Engineer: A methionine on a helix sits at the heart of this site, on a DUF2969 domain-containing protein from Secundilactobacillus.

The target sequence is: MSKKNRPIEVNIEEHEDAGVTITDVLVGQTKIGEVRPVEDRFDAKLEGESTMRFKTLDEAVESLLMKYNLHHG

The starting nanobody is: QVQLQESGGGLVQAGGSLRLSCAASGSISSKYQMGWYRQAPGKQRELVAVILNDLTDYADSVKGRFTISRDNAKNTVYLQMDSLRPEDTAVYYCNALDVYNTDIQYWGQGTQVTVSS

Folding the sequences together gives this model.
């Protein structure tokens, strides 16, 4: 098997919801969660989990990946 | 390049406590998820605890008994292990993982924890 079958690729995509830019986090072809800007913070939500709040977009995205890797790694 | 060195393992009675340390050499940035894994004889390596920035998470089997923490000034991650049980007996490994590219991982050599009844 090639190296690609072991690594899990992360893709960051954006979409609009009521004029707000939402960041979607995908591992492979699966959307695992999203980040929504709220005032001066970022709310990260993994499917089926409580919302977490972070100061920066990067931290929010990293937290989604951490939680995903814990349960699917 | 990151090198990880675990310490703090040993023999302890059930109900006792140990603190494991993982000293990192090289640059560890906020993008690296630090974690503890363990492997008991004849079993697969399993995740115990992870830390990234201020976020922590734990395997269900250790919640409420183990605490992961970090000291950024010392470039060191800790695992406080309380209320130890014989089933916690394993080699404990420190791990650093780039959360954006899981091909980039680093592992320590492991430290033995043995919990006697």
């Amino acid at each position: 098997m090639s190296k690609k079958n072991r690594p899990i690729e992360v893709n960051i995509e954006e979409h609009e919801d009521a004029g707000v830019t939402i960041t979607d986090v995908l591992v492979g072809q699966t959307k695992i969660g999203e980040v929504r800007p709220v005032e001066d913070r970022f709310d990260a939500k993994l499917e089926g989990e409580s919302t977490m709040r972070f100061k920066t977009l990067d931290e929010a995205v990293e937290s989604l990946l951490m939680k995903y890797n814990l349960h699917h790694g | 390049q990151v090198q990880l060195q675990e310490s703090g393992g040993g023999l302890v009675q059930a109900g006792g406590s140990l603190r494991l340390s993982c000293a990192a050499s090289g640059s560890i940035s906020s993008k690296y998820q630090m974690g503890w894994y363990r492997q008991a004889p004849g079993k697969q390596r399993e995740l115990v605890a992870v830390i990234l920035n201020d976020l922590t998470d734990y395997a269900d089997s250790v919640k409420g008994r183990f605490t992961i923490s970090r000291d950024n000034a010392k470039n060191t991650v800790y695992l406080q292990m309380d209320s130890l049980r014989p089933e916690d007996t394993a080699v404990y490994y420190c791990n650093a993982l780039d959360v954006y590219n899981t091909d980039i991982q680093y592992w320590g050599q492991g430290t033995q924890v043995t919990v006697s009844s």

How do they meet?

Analyst: Every structure and outcome here is predicted by a model, and no binding is measured. That methionine, target M66, lies against binder Q33, V50, L52 and L55. Binder D57 forms a salt bridge with target K67, while V99 and Y100 in CDR3 cover target E62 and L65.

Engineer: What happens when the binder takes D54K in CDR2 with L97R, V99I and T102N in CDR3?

Analyst: Predicted binding is essentially unchanged, so the start remains the running best. R97 and N102 gain hydrogen bonds to target N69, but position 102 loses its bond to target I8, and position 99 leaves target E62. The gains and losses may cancel.

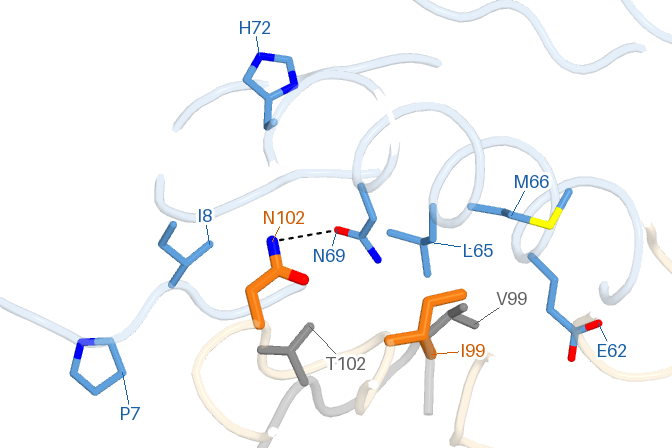
V99I and T102N, with old side chains gray and new ones orange, near target I8, E62, L65 and N69 in blue. In every panel, a dashed line is a polar contact in that particular model; the text counts only contacts that most of the models share.

Engineer: How about I51R in CDR2 with N101T in CDR3?

Analyst: This mutant ranks higher and becomes the running best. Where N101 has no steady contact, T101 rests against target P7, joined by binder I104. Position 51 loses its light touch on target M66.

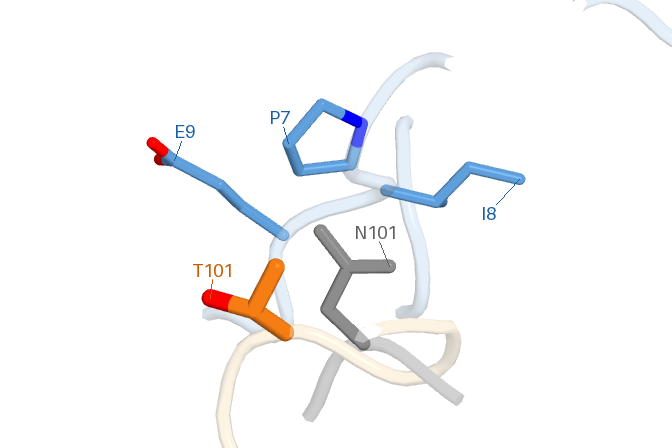
N101T near target P7, I8 and E9, with the old binder laid onto the new pose.

Engineer: And L97G with Y100E?

Analyst: It comes out behind in the prediction. E100 keeps the backbone hydrogen bond with target V10 but loses the ring's packing against target V10 and L65, and G97 only grazes target N69. Both mutations remove nonpolar surface, so either could be responsible.

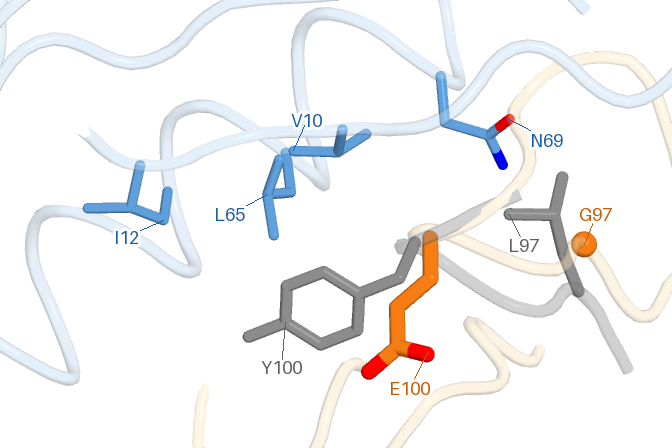
Y100E and L97G beside target V10, L65 and N69.

Engineer: What do V99I and T102Q do together?

Analyst: The mutant is expected to be a stronger binder, and both mutations carry forward. The larger I99 reaches target M66 as well as L65, perhaps filling that nonpolar patch better. Q102 trades a backbone bond with target I8 for light contacts, while binder Q33 gains a hydrogen bond to target N69.

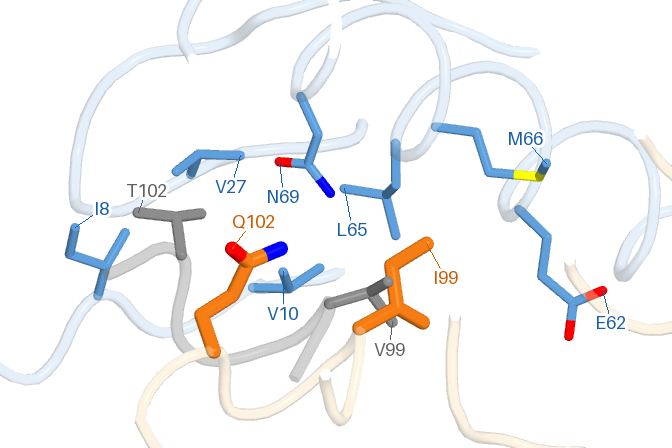
T102Q and V99I among target I8, L65, M66 and N69.

Engineer: Suppose CDR2 takes L55F, T56V and Y58D, alongside Y100K.

Analyst: That ranks lower. F55 keeps target F54 and M66 but loses target E59 and S63. K100 gives up both the backbone bond to target V10 and the tyrosine's packing, plausibly because a charged chain suits that greasy surface poorly. Binder positions 56 and 58 have little contact to lose.

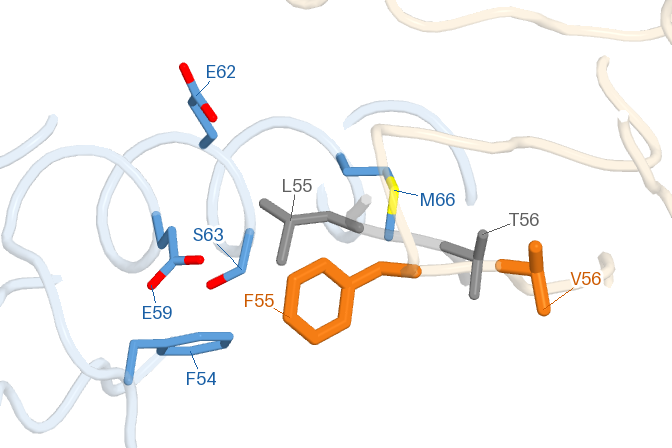
L55F and T56V near target F54, E59, S63 and M66.

Engineer: What about Y58M with I99Q?

Analyst: It is far less likely to bind, by the model, which cannot place it reliably. In the running best, Y58 only brushes target L70, whereas I99 sits against target L65 and M66. A polar amide on that patch is my main suspect.

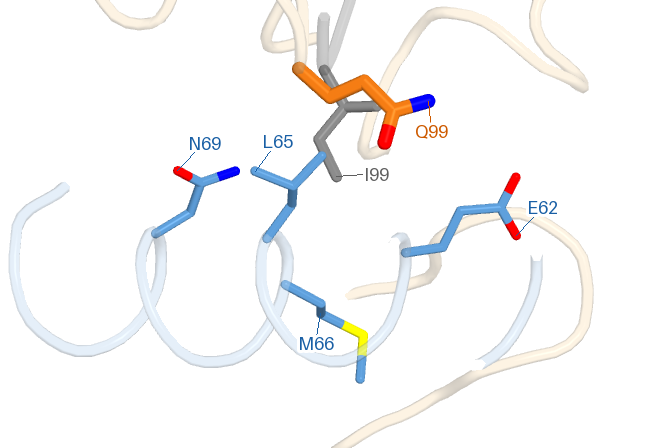
I99Q with target E62, L65, M66 and N69.

Engineer: And T56I with I99A?

Analyst: Predicted binding is sharply reduced. A99 loses target M66 and scarcely reaches L65, suggesting that a methyl group is too short. I56 also drops the threonine's faint contact with target M66, so the two effects cannot be separated.

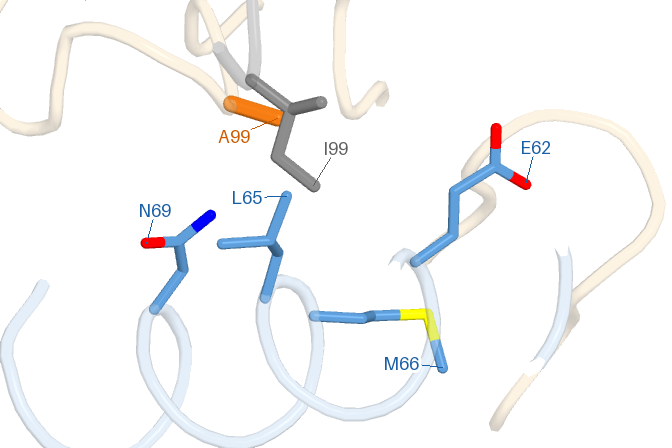
I99A beside target L65, M66 and N69.

Engineer: What does R51I, restoring the starting residue, do alone?

Analyst: It comes out ahead in the prediction and is kept. Either residue only skims target M66, so contacts don't explain the gain. It does suggest that N101T is the useful half of the earlier pair.

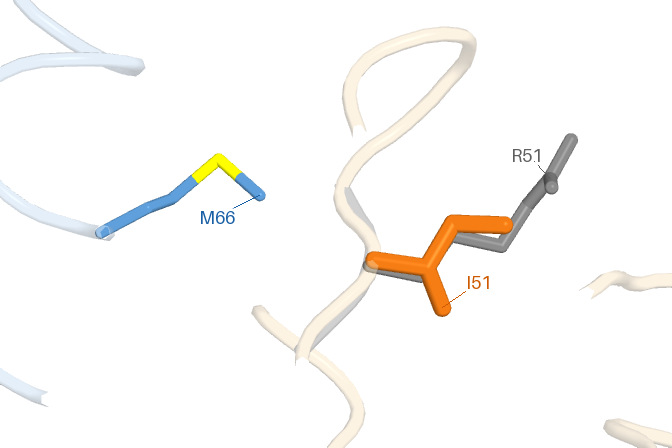
R51I near target M66.

Engineer: How does Y58S with I99Y fare?

Analyst: It ranks far lower. S58 still grazes target L70. Y99 lies on target E62 and L65 instead of L65 and M66, and binder Y100 loses its packing on target V10 and L65. The added ring may crowd its neighbour.

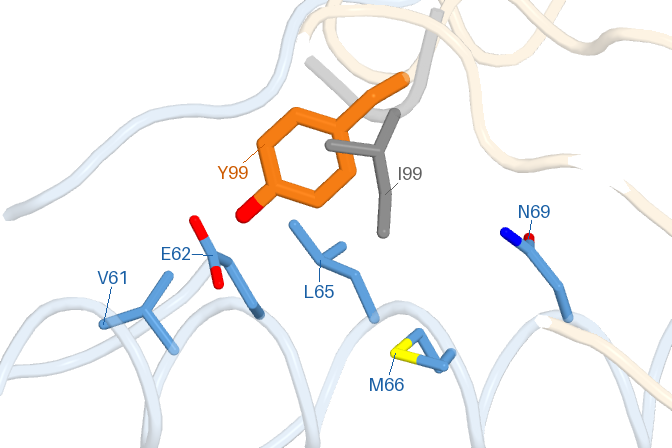
I99Y among target V61, E62, L65 and M66.

Engineer: Take Q33S in CDR1 with N53R, L55Q and D57F in CDR2.

Analyst: Binding is much less likely, by the model, and no reliable arrangement emerges. The mutations replace Q33, which bonds to target N69, D57, which pairs with target K67, and L55, which covers target F54, E59 and M66. N53 has only a faint contact. No single change can be blamed.

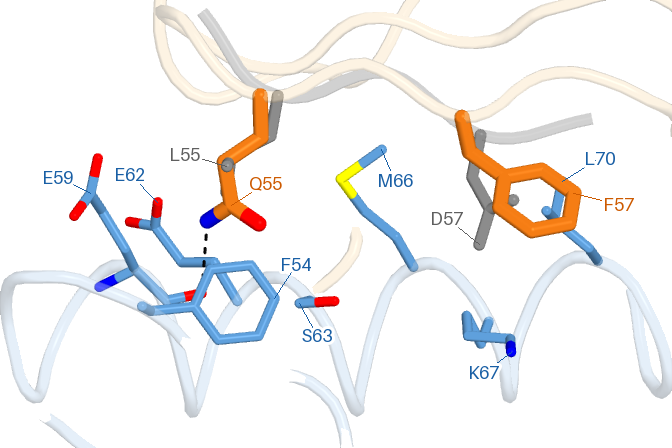
L55Q and D57F near target F54, M66, K67 and L70.

Engineer: What about L97R alone?

Analyst: It falls far behind in the prediction. R97 presses against target N69, which the leucine only brushes, while binder L47 loses that contact and Q102 gains a backbone bond with target I8. These shifts don't account for so large a drop.

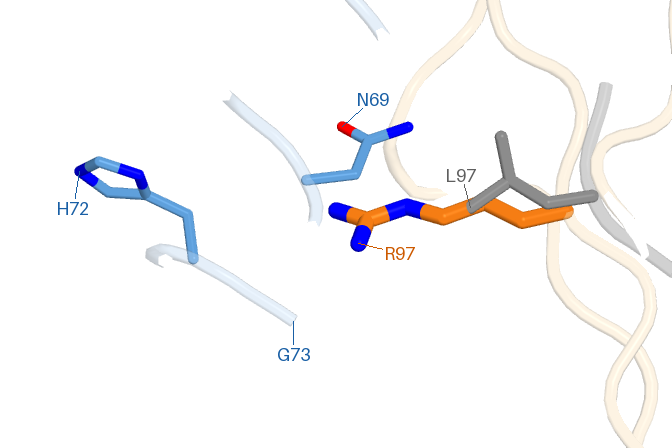
L97R beside target N69, H72 and G73.

Engineer: And Q102T alone?

Analyst: This is expected to be a much weaker binder. Glutamine lightly touches target I8, V10, V27, L65, Y68 and N69, whereas threonine reaches only I8 and V10. Binder Q33 also loses its bond to target N69. The longer amide probably helps span the gap between the target's strand and helix.

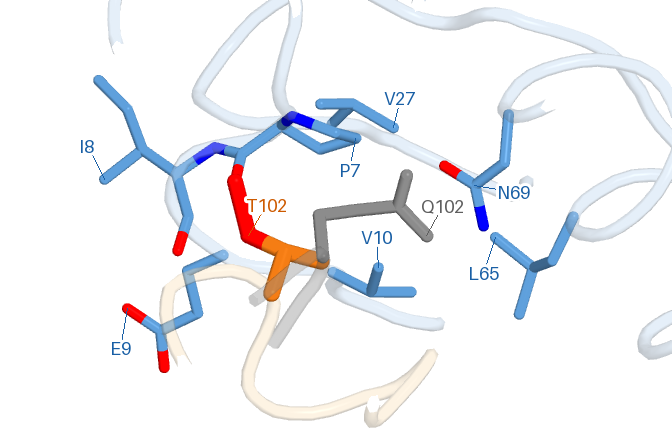
Q102T among target I8, V10, V27, L65 and N69.

Engineer: What if Y32T in CDR1 accompanies L97R?

Analyst: The pair ranks far below the running best. Position 32 has no steady target contact either way. R97 again lies against target N69 as binder L47 loses it, and binder L55 leaves target E59.

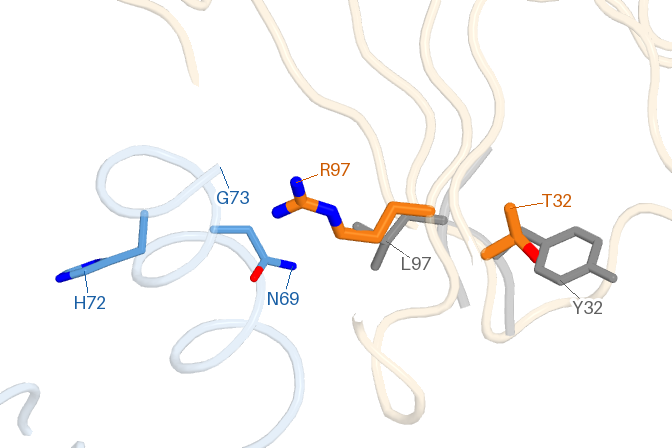
L97R and Y32T with target N69, H72 and G73.

Engineer: How about V50Y in CDR2?

Analyst: Predicted binding drops steeply, with no trustworthy placement of the nanobody. V50 fits against target M66 and L70 in the middle of the interface, where there is probably no room for a tyrosine ring.

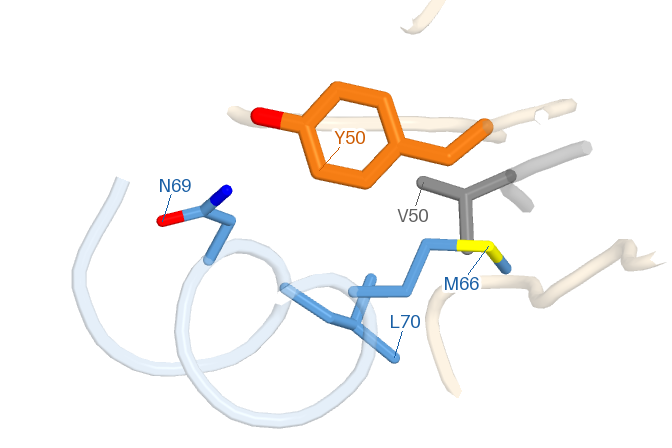
V50Y beside target M66, N69 and L70.

Engineer: What about Y32T and M34L in CDR1 with L97R and D98L in CDR3?

Analyst: Predicted binding is improved, making this the running best. R97 lies against target N69 and hydrogen-bonds to the backbone of target G73, as binder Y37 now also does. Binder K31 gains a salt bridge with target E62, and Y100 reaches target V61. Since Y32T with L97R ranks far lower, M34L, D98L or both make the difference. Positions 32, 34 and 98 have no steady target contact before or after, so I infer an effect on loop shape.

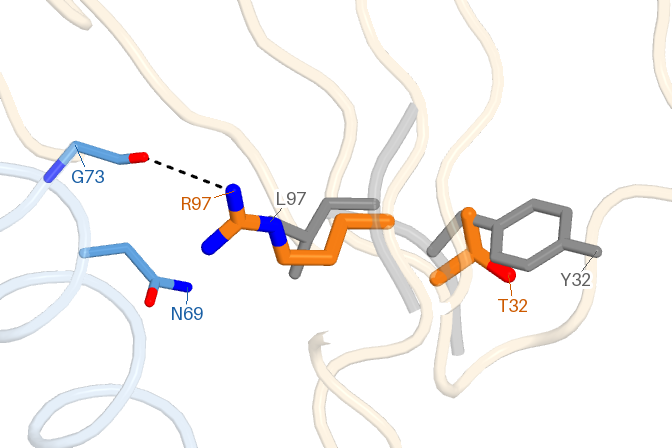
L97R and Y32T with target N69 and G73.

Engineer: And R97L, L98H, T101N and Q102T, all in CDR3?

Analyst: That mutant comes out far behind in the prediction. Binder positions 97 and 37 lose their bonds to target G73, T102 lacks the glutamine's bond to target N69, and Y100 loses its backbone bond with target V10. H98 and N101 make no steady contact. The result fits Q102T alone, though the other mutations may contribute.

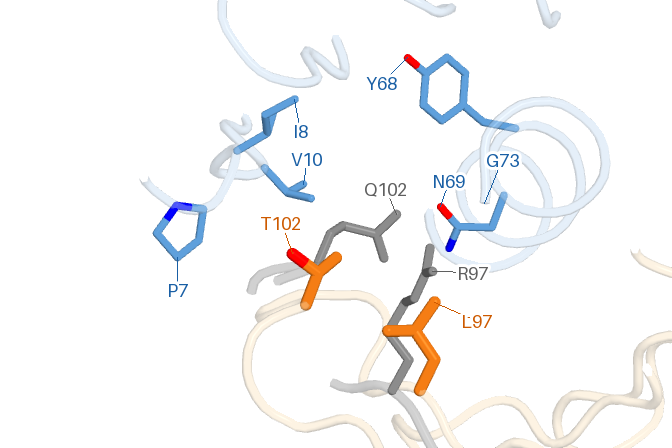
Q102T and R97L near target P7, I8, N69 and G73.

Engineer: What does K31Y with L55N do?

Analyst: A far weaker binder is expected, and the model settles on no dependable complex. K31Y removes the charge that pairs with target E62, and L55N puts a polar group where leucine covers target F54 and M66. Either could be costly.

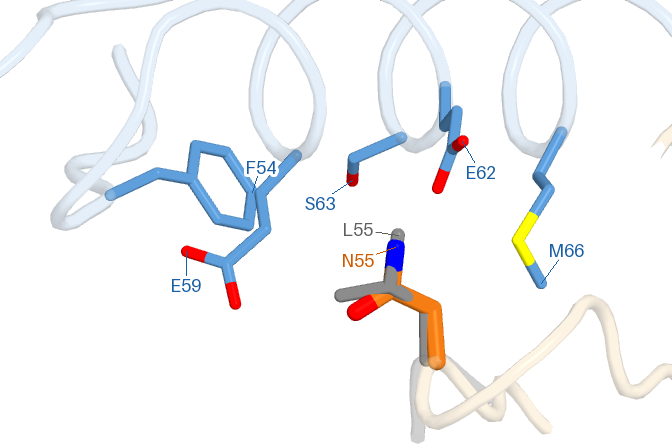
L55N near target F54, E59 and M66.

Engineer: Which design is best overall?

Analyst: The one carrying Y32T, M34L, L97R, D98L, V99I, N101T and T102Q. It ranks far higher than the start, and its interface is predicted with confidence.

Its sequence is: QVQLQESGGGLVQAGGSLRLSCAASGSISSKTQLGWYRQAPGKQRELVAVILNDLTDYADSVKGRFTISRDNAKNTVYLQMDSLRPEDTAVYYCNARLIYTQDIQYWGQGTQVTVSS

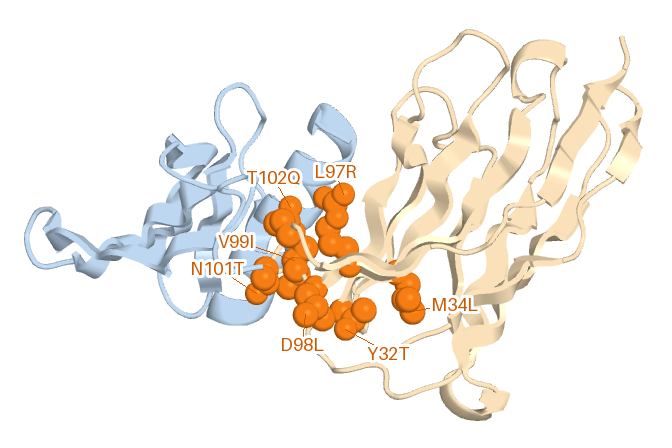
The whole final complex, target pale blue and binder pale orange, with side chains that differ from the start as orange spheres.

Engineer: So what does this target want from a binder?

Analyst: The predictions favor medium-sized aliphatic side chains over the target's L65, M66 and L70, supplied by binder L47, V50, L52, L55 and I99. Beside them, aromatic Y100 covers target V10 and L65, and the long amide of Q102 links target I8 and N69. At the rim they favor complementary charges, K31 for target E62 and D57 for target K67, plus a hydrogen bond from Q33 to target N69. R97, reaching target G73, is favored only in the mutant that also has L34 and L98.

They disfavor a bulky ring at binder position 50 and a return to threonine at 102. Less certainly, because those mutations come in groups, they disfavor tiny, polar or aromatic residues at 99, charges at 100 and polar residues at 55.